# A minibinder against a DUF1566 domain-containing protein

The target was a DUF1566 domain-containing protein, and the sequence used may represent one domain of it. The binding site spanned several strands and their adjoining loops, where aromatic side chains lay among polar ones. A 64-residue minibinder faced this surface with two helices.

Target sequence: MSILATTFNTLPALGAPLEGGTFAGLITLPNGTHNAVALLPIRGKGLTWQQACEWARQHGGALPTRLMVALLFANIRDQLQPGWHWTADEQYAPYAWSCQFGNGYQDYSNKSFACSAVAVRLIPLSRCTPKKRDQHG

Starting binder sequence: NKKLEKAREFVRIFISDFLDEKKDVPDDEIAIFAYLKYKKLKDHIEENFGLSEKELIKILKKIS

Computed backbone of the complex, before any changes:
């Protein structure tokens, strides 16, 4: 009980630095694990979907999922540029999902199209560095 | 110009996708569907090719 709460209690405010990026909030993955989302400072432009996936990995992150782009738009919209941005989520071939950060619309697009991209890091709550508690005695 | 040729190719693909997707759109939703897809097309033309809406309209006239 106390382990998760302690890690949870060390998270910074939304928009503050976290693990080399900007803290955008928490997400629960389909397997039930909880993670902090940090938006990395790198921006991609003019990338096909596969180029964007590889670009994000090369910069130490991953493309955000559809859920994560919704989180980014809701919580730290002022850190986003307008325009269509790839997500990690595929539709049936040859489509993948993208999000227009100017208005939050999501739609699937041909993977051959060029879009912008951002990259995120997922930080398990146990990986967040807890503050050291002061001791008496 | 090489950028304009790439933009025309992009628009052809976009229109092909649009026509295929339209097959599944109920008749009473076609107008809003087309409007939203046009907005997206315009976004991509500006973002990826730096072309204006006037230039997009010229491309669309030639494709039809």
């Amino acid at each position: 009980m106390s382990i998760l709460a302690t890690t949870f209690n060390t998270l910074p405010a939304l928009g503050a630095p976290l693990e080399g990026g900007t803290f955008a909030g928490l997400i629960t993955l389909p397997n039930g694990t909880h993670n902090a989302v940090a938006l990395l400072p790198i921006r991609g432009k003019g990338l096909t979907w596969q180029q964007a996936c590889e670009w994000a990995r090369q910069h130490g992150g991953a493309l955000p999922t559809r859920l994560m782009v919704a989180l980014l738009f809701a919580n730290i919209r002022d850190q986003l540029q307008p325009g269509w941005h790839w997500t990690a989520d595929e539709q049936y071939a040859p489509y993948a999902w993208s999000c227009q950060f100017g208005n939050g619309y999501q739609d699937y697009s041909n993977k051959s199209f060029a879009c912008s991209a951002v990259a995120v890091r997922l930080i398990p709550l146990s990986r967040c560095t807890p503050k050291k508690r002061d001791q008496h005695g | 110009n090489k950028k304009l040729e790439k933009a025309r190719e992009f628009v052809r693909i976009f229109i092909s996708d649009f026509l295929d997707e339209k097959k599944d759109v109920p008749d009473d939703e076609i107008a809003i569907f087309a409007y939203l897809k046009y907005k997206k097309l315009k976004d991509h033309i500006e973002e990826n090719f730096g072309l204006s809406e006037k230039e997009l309209i010229k491309i669309l006239k030639k494709i039809s």

Binder helix 1 lay against target Tyr95, Tyr108, Asn110 and Phe113, while helix 2 ran past target Asp107, Trp84, Gln100 and Ala114. Nothing was measured in a laboratory: the structures were predicted, and each effect was judged from the computed interface.

Each variant was made from, and compared with, the best design up to that point, called the reference. The starting binder was the first reference. All mutations were in the binder.

## The contacts around target Tyr95, Phe113 and Asp107

Asp17Leu replaced a helix 1 aspartate that rested against target Tyr95 and hydrogen-bonded to both Tyr95 and Asn110. The mutation was computed to be highly unfavorable, and the binder could no longer be placed reliably on the target. Leucine has a branched shape like aspartate, but its side chain cannot form hydrogen bonds, which suggested that this position depended on polar chemistry.

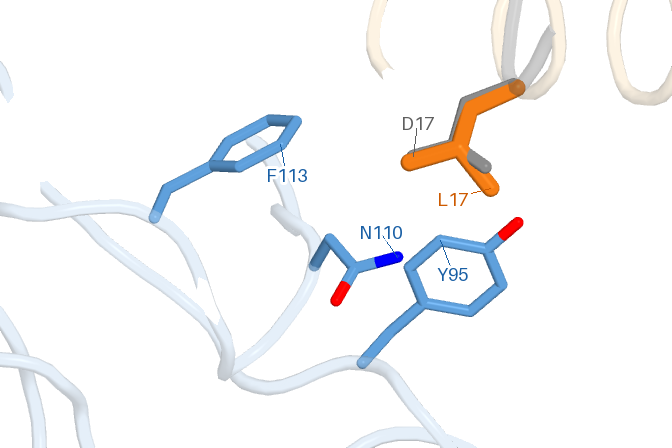
Asp17Leu is laid onto the reference pose near target Tyr95, Asn110 and Phe113, with the old side chain in gray, the new one in orange and target residues in blue. The close-ups each come from a single predicted structure, whose polar contacts are dashed; some don't hold up in repeat predictions, and the text doesn't count them.

Phe14Gly + Asp43Thr + His44Leu altered both helices. Binder Phe14 had touched target Phe113, Asp43 and His44 had lain against target Trp84, and Asp43 had also hydrogen-bonded to Trp84 and Gln100. This variant ranked far lower, with no dependable model of the complex. Glycine removes an aromatic ring and tends to destabilize helices, but its effect could not be separated from those of the other mutations.

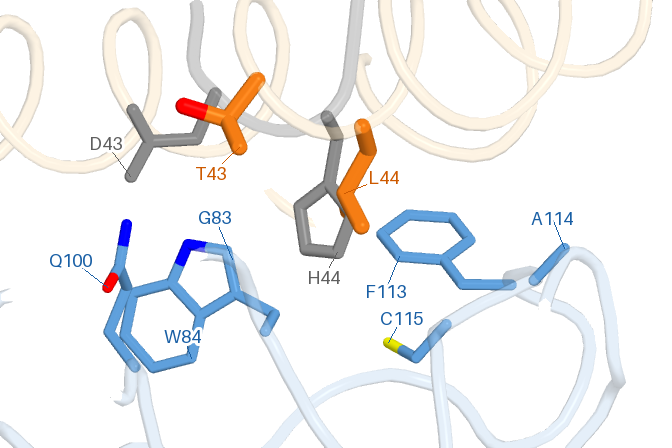
His44Leu and Asp43Thr are shown with target residues including Trp84, Gln100 and Phe113.

In Phe10His + Asp17Met + Lys39Asn, the binder residues replaced were a phenylalanine touching target Phe113, the aspartate bonded to target Tyr95 and Asn110, and a lysine with no lasting partner. The modelled interaction became much weaker, and its geometry was uncertain. A second nonpolar replacement of Asp17 fitted the idea that its hydrogen bonds mattered, although the accompanying changes may have contributed.

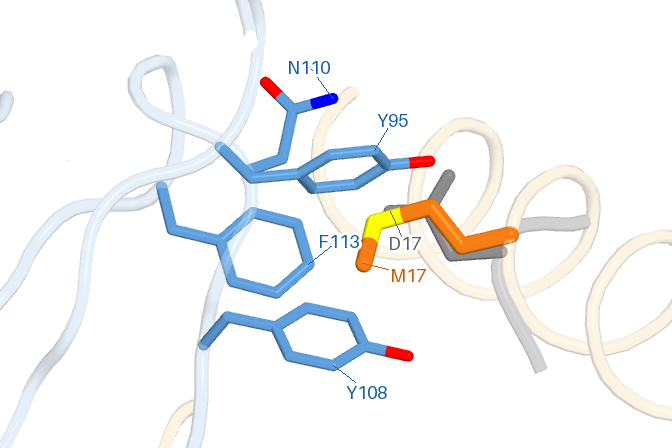
Asp17Met appears beside target Tyr95, Tyr108, Asn110 and Phe113.

Phe14Arg alone exchanged a ring that lay against target Phe113 for a long, positively charged side chain. It was predicted to diminish binding sharply. No trustworthy arrangement emerged, so new contacts could not be assigned, but arginine was probably a poor substitute in a nonpolar contact between rings.

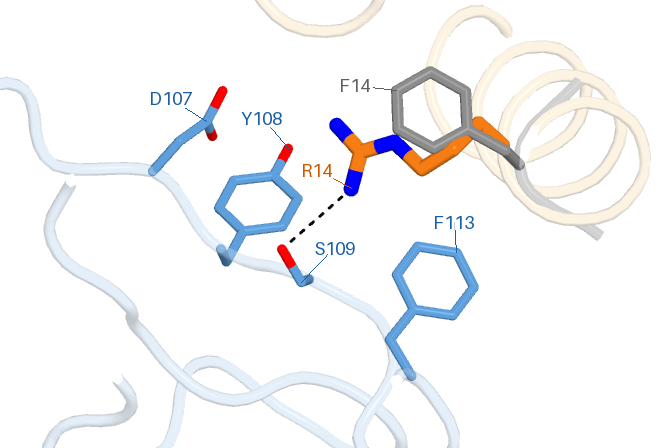
Phe14Arg is drawn with target Asp107, Tyr108, Ser109 and Phe113.

Ile13Arg + Lys39Leu + Lys40Asn changed another neighbor of target Phe113, binder Ile13, along with two adjacent lysines. Lys39 had no steady contact, whereas Lys40 lay against target Trp84 and Asp107, formed a salt bridge with Asp107, and hydrogen-bonded to Ser109 and the Tyr108 backbone. The combination was expected to hurt severely, and the binder's placement became unreliable. Asparagine lacks lysine's reach and charge, making position 40 a plausible cause, though not an isolated one. The starting design remained the reference.

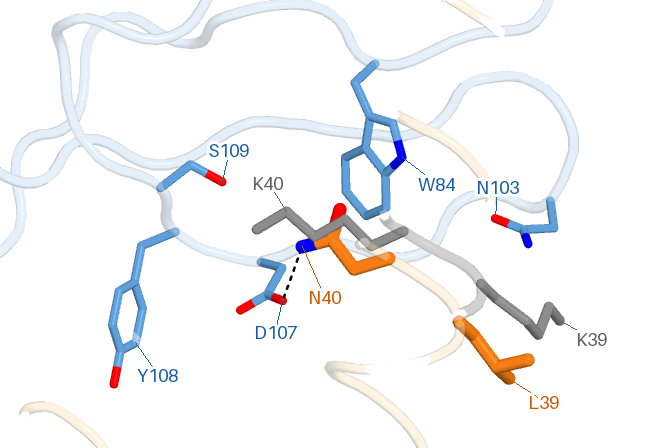
Lys40Asn and Lys39Leu are shown near target Trp84, Asn103, Asp107, Tyr108 and Ser109.

## Beside the rings of target Trp84 and Phe113

Asp43Glu + His44Met lengthened the acid that hydrogen-bonded to target Trp84 and Gln100, and replaced the histidine resting on Trp84. The pair was computed to be favorable and was carried forward in a new reference. Glu43 kept the hydrogen bonds, though not the aspartate's packing against Trp84, and Met44 touched both Trp84 and Phe113. A flexible, nonpolar methionine may have suited the space between these rings, but neither mutation was tested alone.

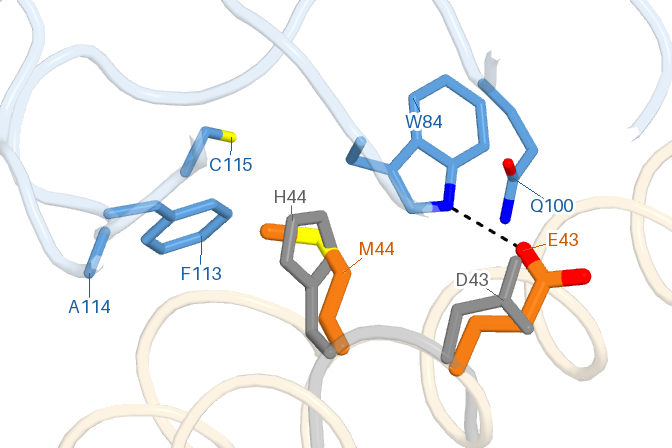
His44Met and Asp43Glu appear with target Trp84, Gln100, Phe113, Ala114 and Cys115.

In this reference, binder Ile13 lay against target Asn110 and Phe113, and Ile13Gln gave it a polar side chain. The variant ranked higher and became the reference. Gln13 still touched Phe113, lost the Asn110 contact and gained no hydrogen bond to the target, so the contacts did not explain the improvement. One possibility was that glutamine, which is unbranched near the backbone, sat more comfortably in the helix.

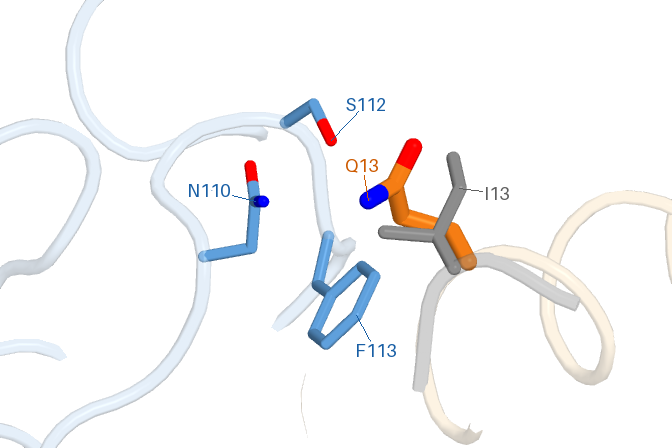
Ile13Gln is shown next to target Asn110, Ser112 and Phe113.

Gln13Val + Lys37Met replaced that glutamine beside target Phe113 and a helix 2 lysine that formed a salt bridge with target Asp107. Together they were predicted to diminish binding greatly. Val13 still touched Phe113, but Met37 found no steady partner. Elsewhere, binder Lys40 stopped packing against Asp107, and binder Glu47 lost its contacts with target Gly83 and the Trp84 backbone. A new salt bridge from binder Lys22 to Asp107 and a contact between Met44 and target Cys115 apparently did not compensate. Losing the Lys37 charge was a likely factor, although valine also restored branching near the backbone at position 13.

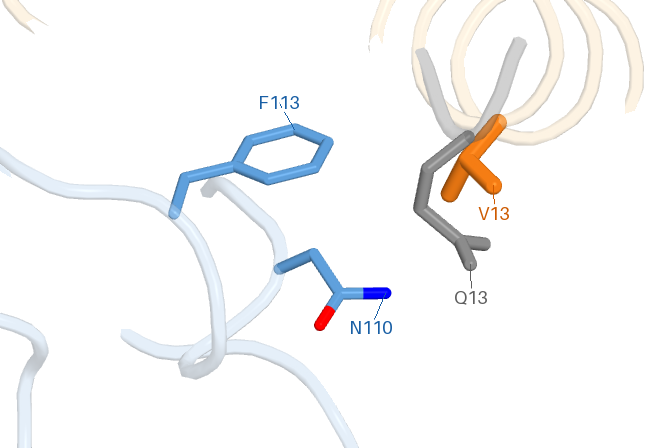
Gln13Val is drawn beside target Asn110 and Phe113.

## Toward the ends of the helices

Glu47Tyr + Asn48Leu changed two residues that engaged the target's main chain. Binder Glu47 touched target Gly83 and hydrogen-bonded to Gln100 and the Trp84 backbone, while binder Asn48 rested on target Ala114 and bonded to its backbone. The modelled interaction grew far weaker, leaving no credible bound arrangement. Exposed backbone groups need well-positioned polar partners, which these more hydrophobic replacements probably could not supply.

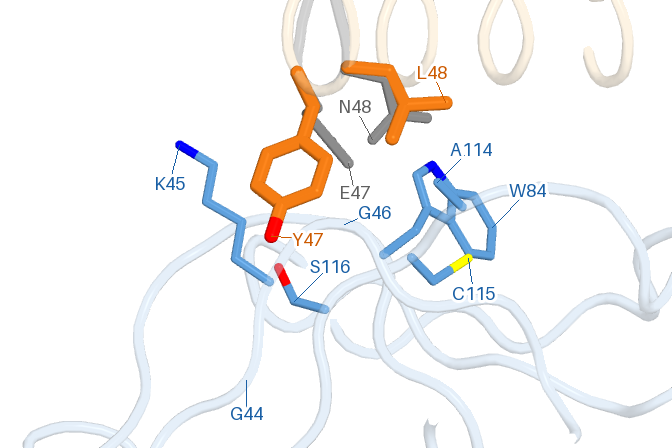
Glu47Tyr and Asn48Leu are laid onto the reference pose among target residues including Lys45, Trp84, Ala114 and Ser116.

Leu4Glu placed an acid near the start of helix 1, where the leucine had made no persistent contact with the target. The ranking was essentially unchanged, and the mutation was not kept. Glu4 also stayed clear of the target, consistent with a position outside the interface.

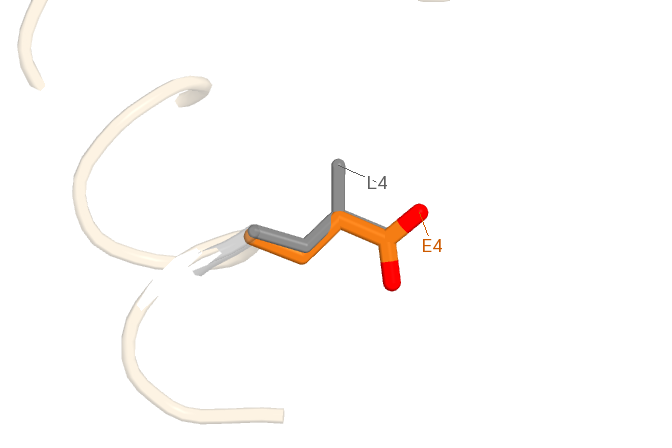
Leu4Glu is shown with no target residue near enough to be drawn.

## Helix 2 across target Asp107 and Trp84

Lys40Ala + Met44Arg replaced the lysine that engaged target Trp84, Asp107, Tyr108 and Ser109, and the methionine between target Trp84 and Phe113. This variant ranked far below the reference and could not be positioned with confidence. Either change could have been responsible, since alanine cannot form the lysine's polar bonds and arginine brought a charge to a largely nonpolar contact.

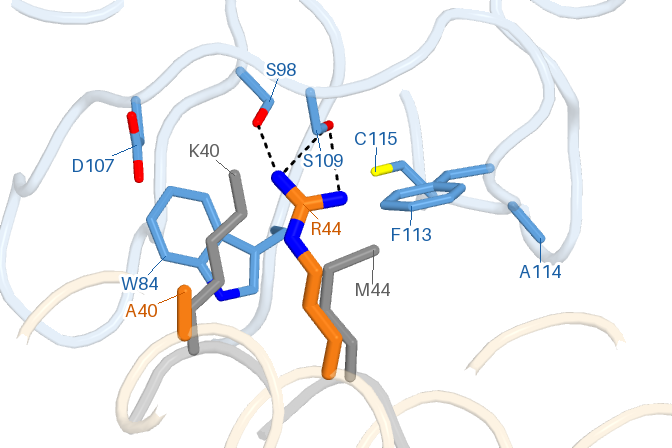
Met44Arg and Lys40Ala appear with target residues including Trp84, Asp107, Ser109 and Phe113.

Glu43Ala + Met44Ser + Asn48Leu involved the acid bonded to target Trp84 and Gln100, the methionine touching Trp84 and Phe113, and the asparagine bonded to the Ala114 backbone. The set was computed to be strongly unfavorable, with no reliable complex to inspect. It presumably sacrificed hydrogen bonds and nonpolar packing together, and the share of each mutation was unknown.

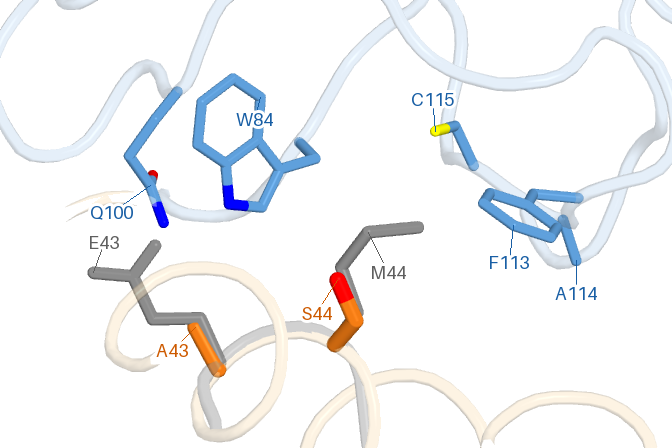
Met44Ser and Glu43Ala are superimposed on the reference pose near target Trp84, Gln100, Phe113, Ala114 and Cys115.

Met44Leu exchanged the side chain spanning target Trp84 and Phe113 for another nonpolar one of similar volume. It was expected to hurt considerably. Leu44 touched Trp84 but no longer reached Phe113. Binder Glu43 and Glu47 both lost their hydrogen bonds to target Gln100, with Glu43 merely resting against it. Hydrophobicity alone therefore seemed insufficient: methionine's longer, unbranched chain probably reached both rings while leaving its polar neighbors aligned.

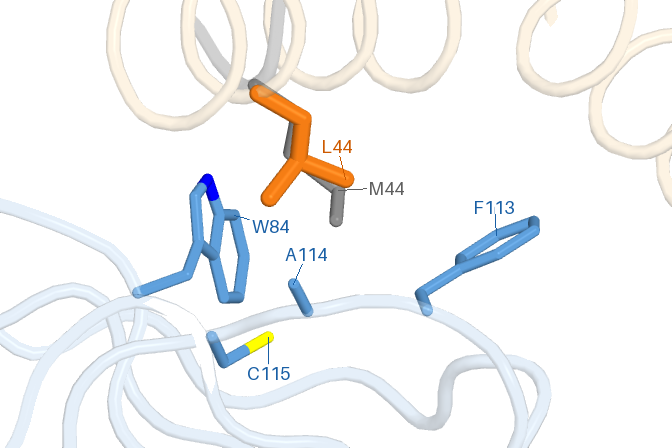
Met44Leu is shown with target Trp84, Phe113, Ala114 and Cys115.

Glu21Pro + Lys40Leu + Glu43Leu replaced three charged binder residues. Glu21 had lain against target Tyr108, Lys40 had bonded to target Asp107 and its neighbors, and Glu43 had bonded to target Trp84 and Gln100. The modelled interaction was much weaker, and the binder's position was unresolved. Proline may have distorted helix 1, and neither leucine could have reproduced the polar bonds of helix 2.

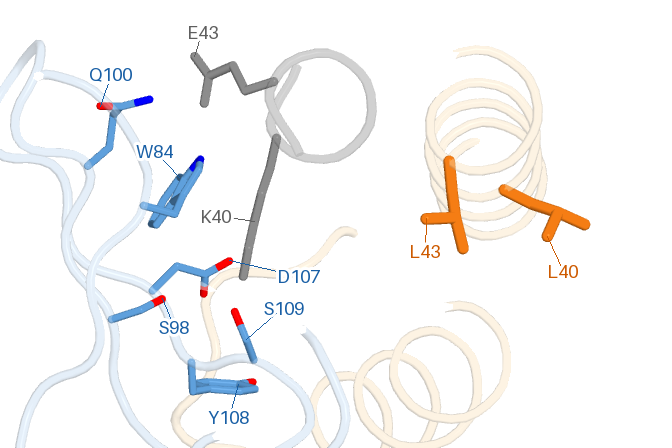
Lys40Leu and Glu43Leu are laid onto the reference pose beside target residues including Trp84, Gln100, Asp107 and Ser109.

Lys40Tyr changed only the lysine that lay on target Trp84, paired with Asp107 and hydrogen-bonded to Ser109 and the Tyr108 backbone. Binding was predicted to diminish steeply, and no convincing placement was found. Tyrosine can pack and hydrogen-bond, but it is bulky and uncharged. Along with the variants carrying asparagine, alanine or leucine here, this suggested a need for a slender, positively charged side chain.

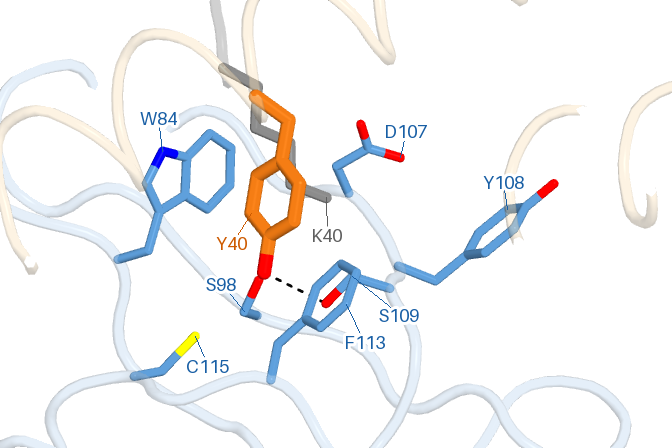
Lys40Tyr is drawn among target residues including Trp84, Ser98, Asp107, Tyr108 and Ser109.

## Helix 1 and the target's tyrosines

Lys2Glu + Glu21Gln + Asp24His was made on the reference that still carried Gln13, Glu43 and Met44. Binder Glu21 had touched target Tyr108, while Lys2 and Asp24 had no steady target partners. The combination was predicted to boost binding and became the reference.

Gln21 lay against both target Tyr95 and Tyr108, and His24 packed against and hydrogen-bonded to Tyr92 in a target loop. Glu2 remained out of contact. New hydrogen bonds also joined binder Asp20 to target Tyr95, binder Lys37 to the Tyr108 backbone, and binder Lys40 to target Ser98. An amide and an imidazole may have suited this tyrosine-rich surface better than two strongly hydrated acids, although no single mutation could be credited.

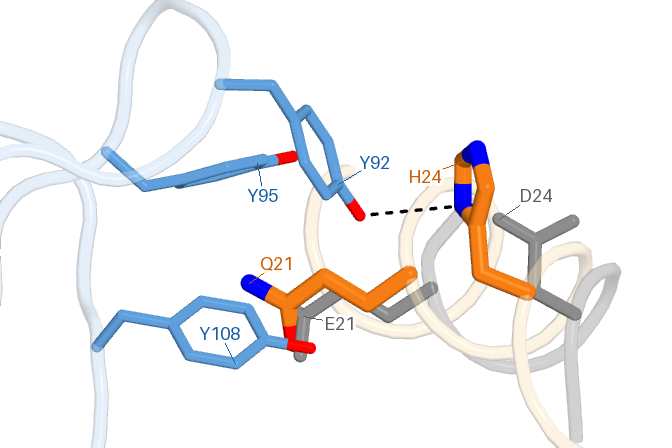
Glu21Gln and Asp24His appear with target Tyr92, Tyr95 and Tyr108.

## The interface as a whole

The best design overall carried Lys2Glu + Ile13Gln + Glu21Gln + Asp24His + Asp43Glu + His44Met. It ranked far higher than the starting binder, and its interface was predicted with confidence.

Final binder sequence: NEKLEKAREFVRQFISDFLDQKKHVPDDEIAIFAYLKYKKLKEMIEENFGLSEKELIKILKKIS

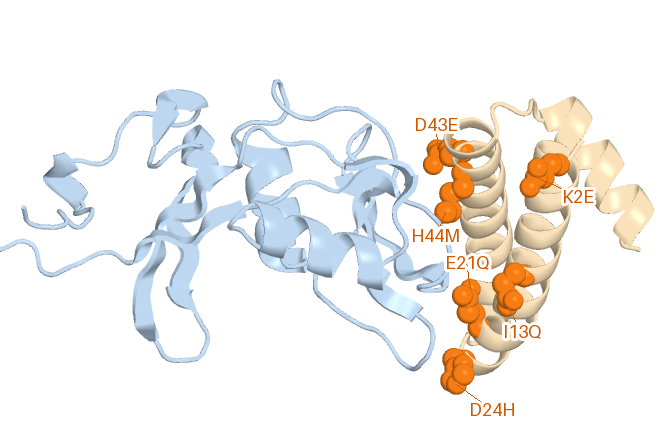
The whole final complex is shown with the target in pale blue, the binder in pale orange and the side chains that differ from the start as orange spheres.

On helix 1, the predictions favored an aromatic Phe14 against target Phe113 and a hydrogen-bonding Asp17 beside target Tyr95 and Asn110. Glutamine was preferred to isoleucine at position 13. On helix 2, they favored Lys40 for the pocket of polar groups around target Asp107, and a long, flexible Met44 between target Trp84 and Phe113. Each of these preferences was supported by a single mutation.

Evidence from combined mutations was less direct. It favored keeping binder Phe10 against target Phe113, a positive Lys37 near target Asp107, acids at 43 and 47 for target Trp84 and Gln100, and Asn48 for the backbone of target Ala114. It also favored Gln21 and His24 along the target's tyrosines.

The changes to avoid, according to the predictions, were nonpolar replacements for the hydrogen-bonding and salt-bridging residues, arginine or very small residues at the aromatic contacts, a bulky ring at position 40, and even the seemingly conservative leucine at position 44.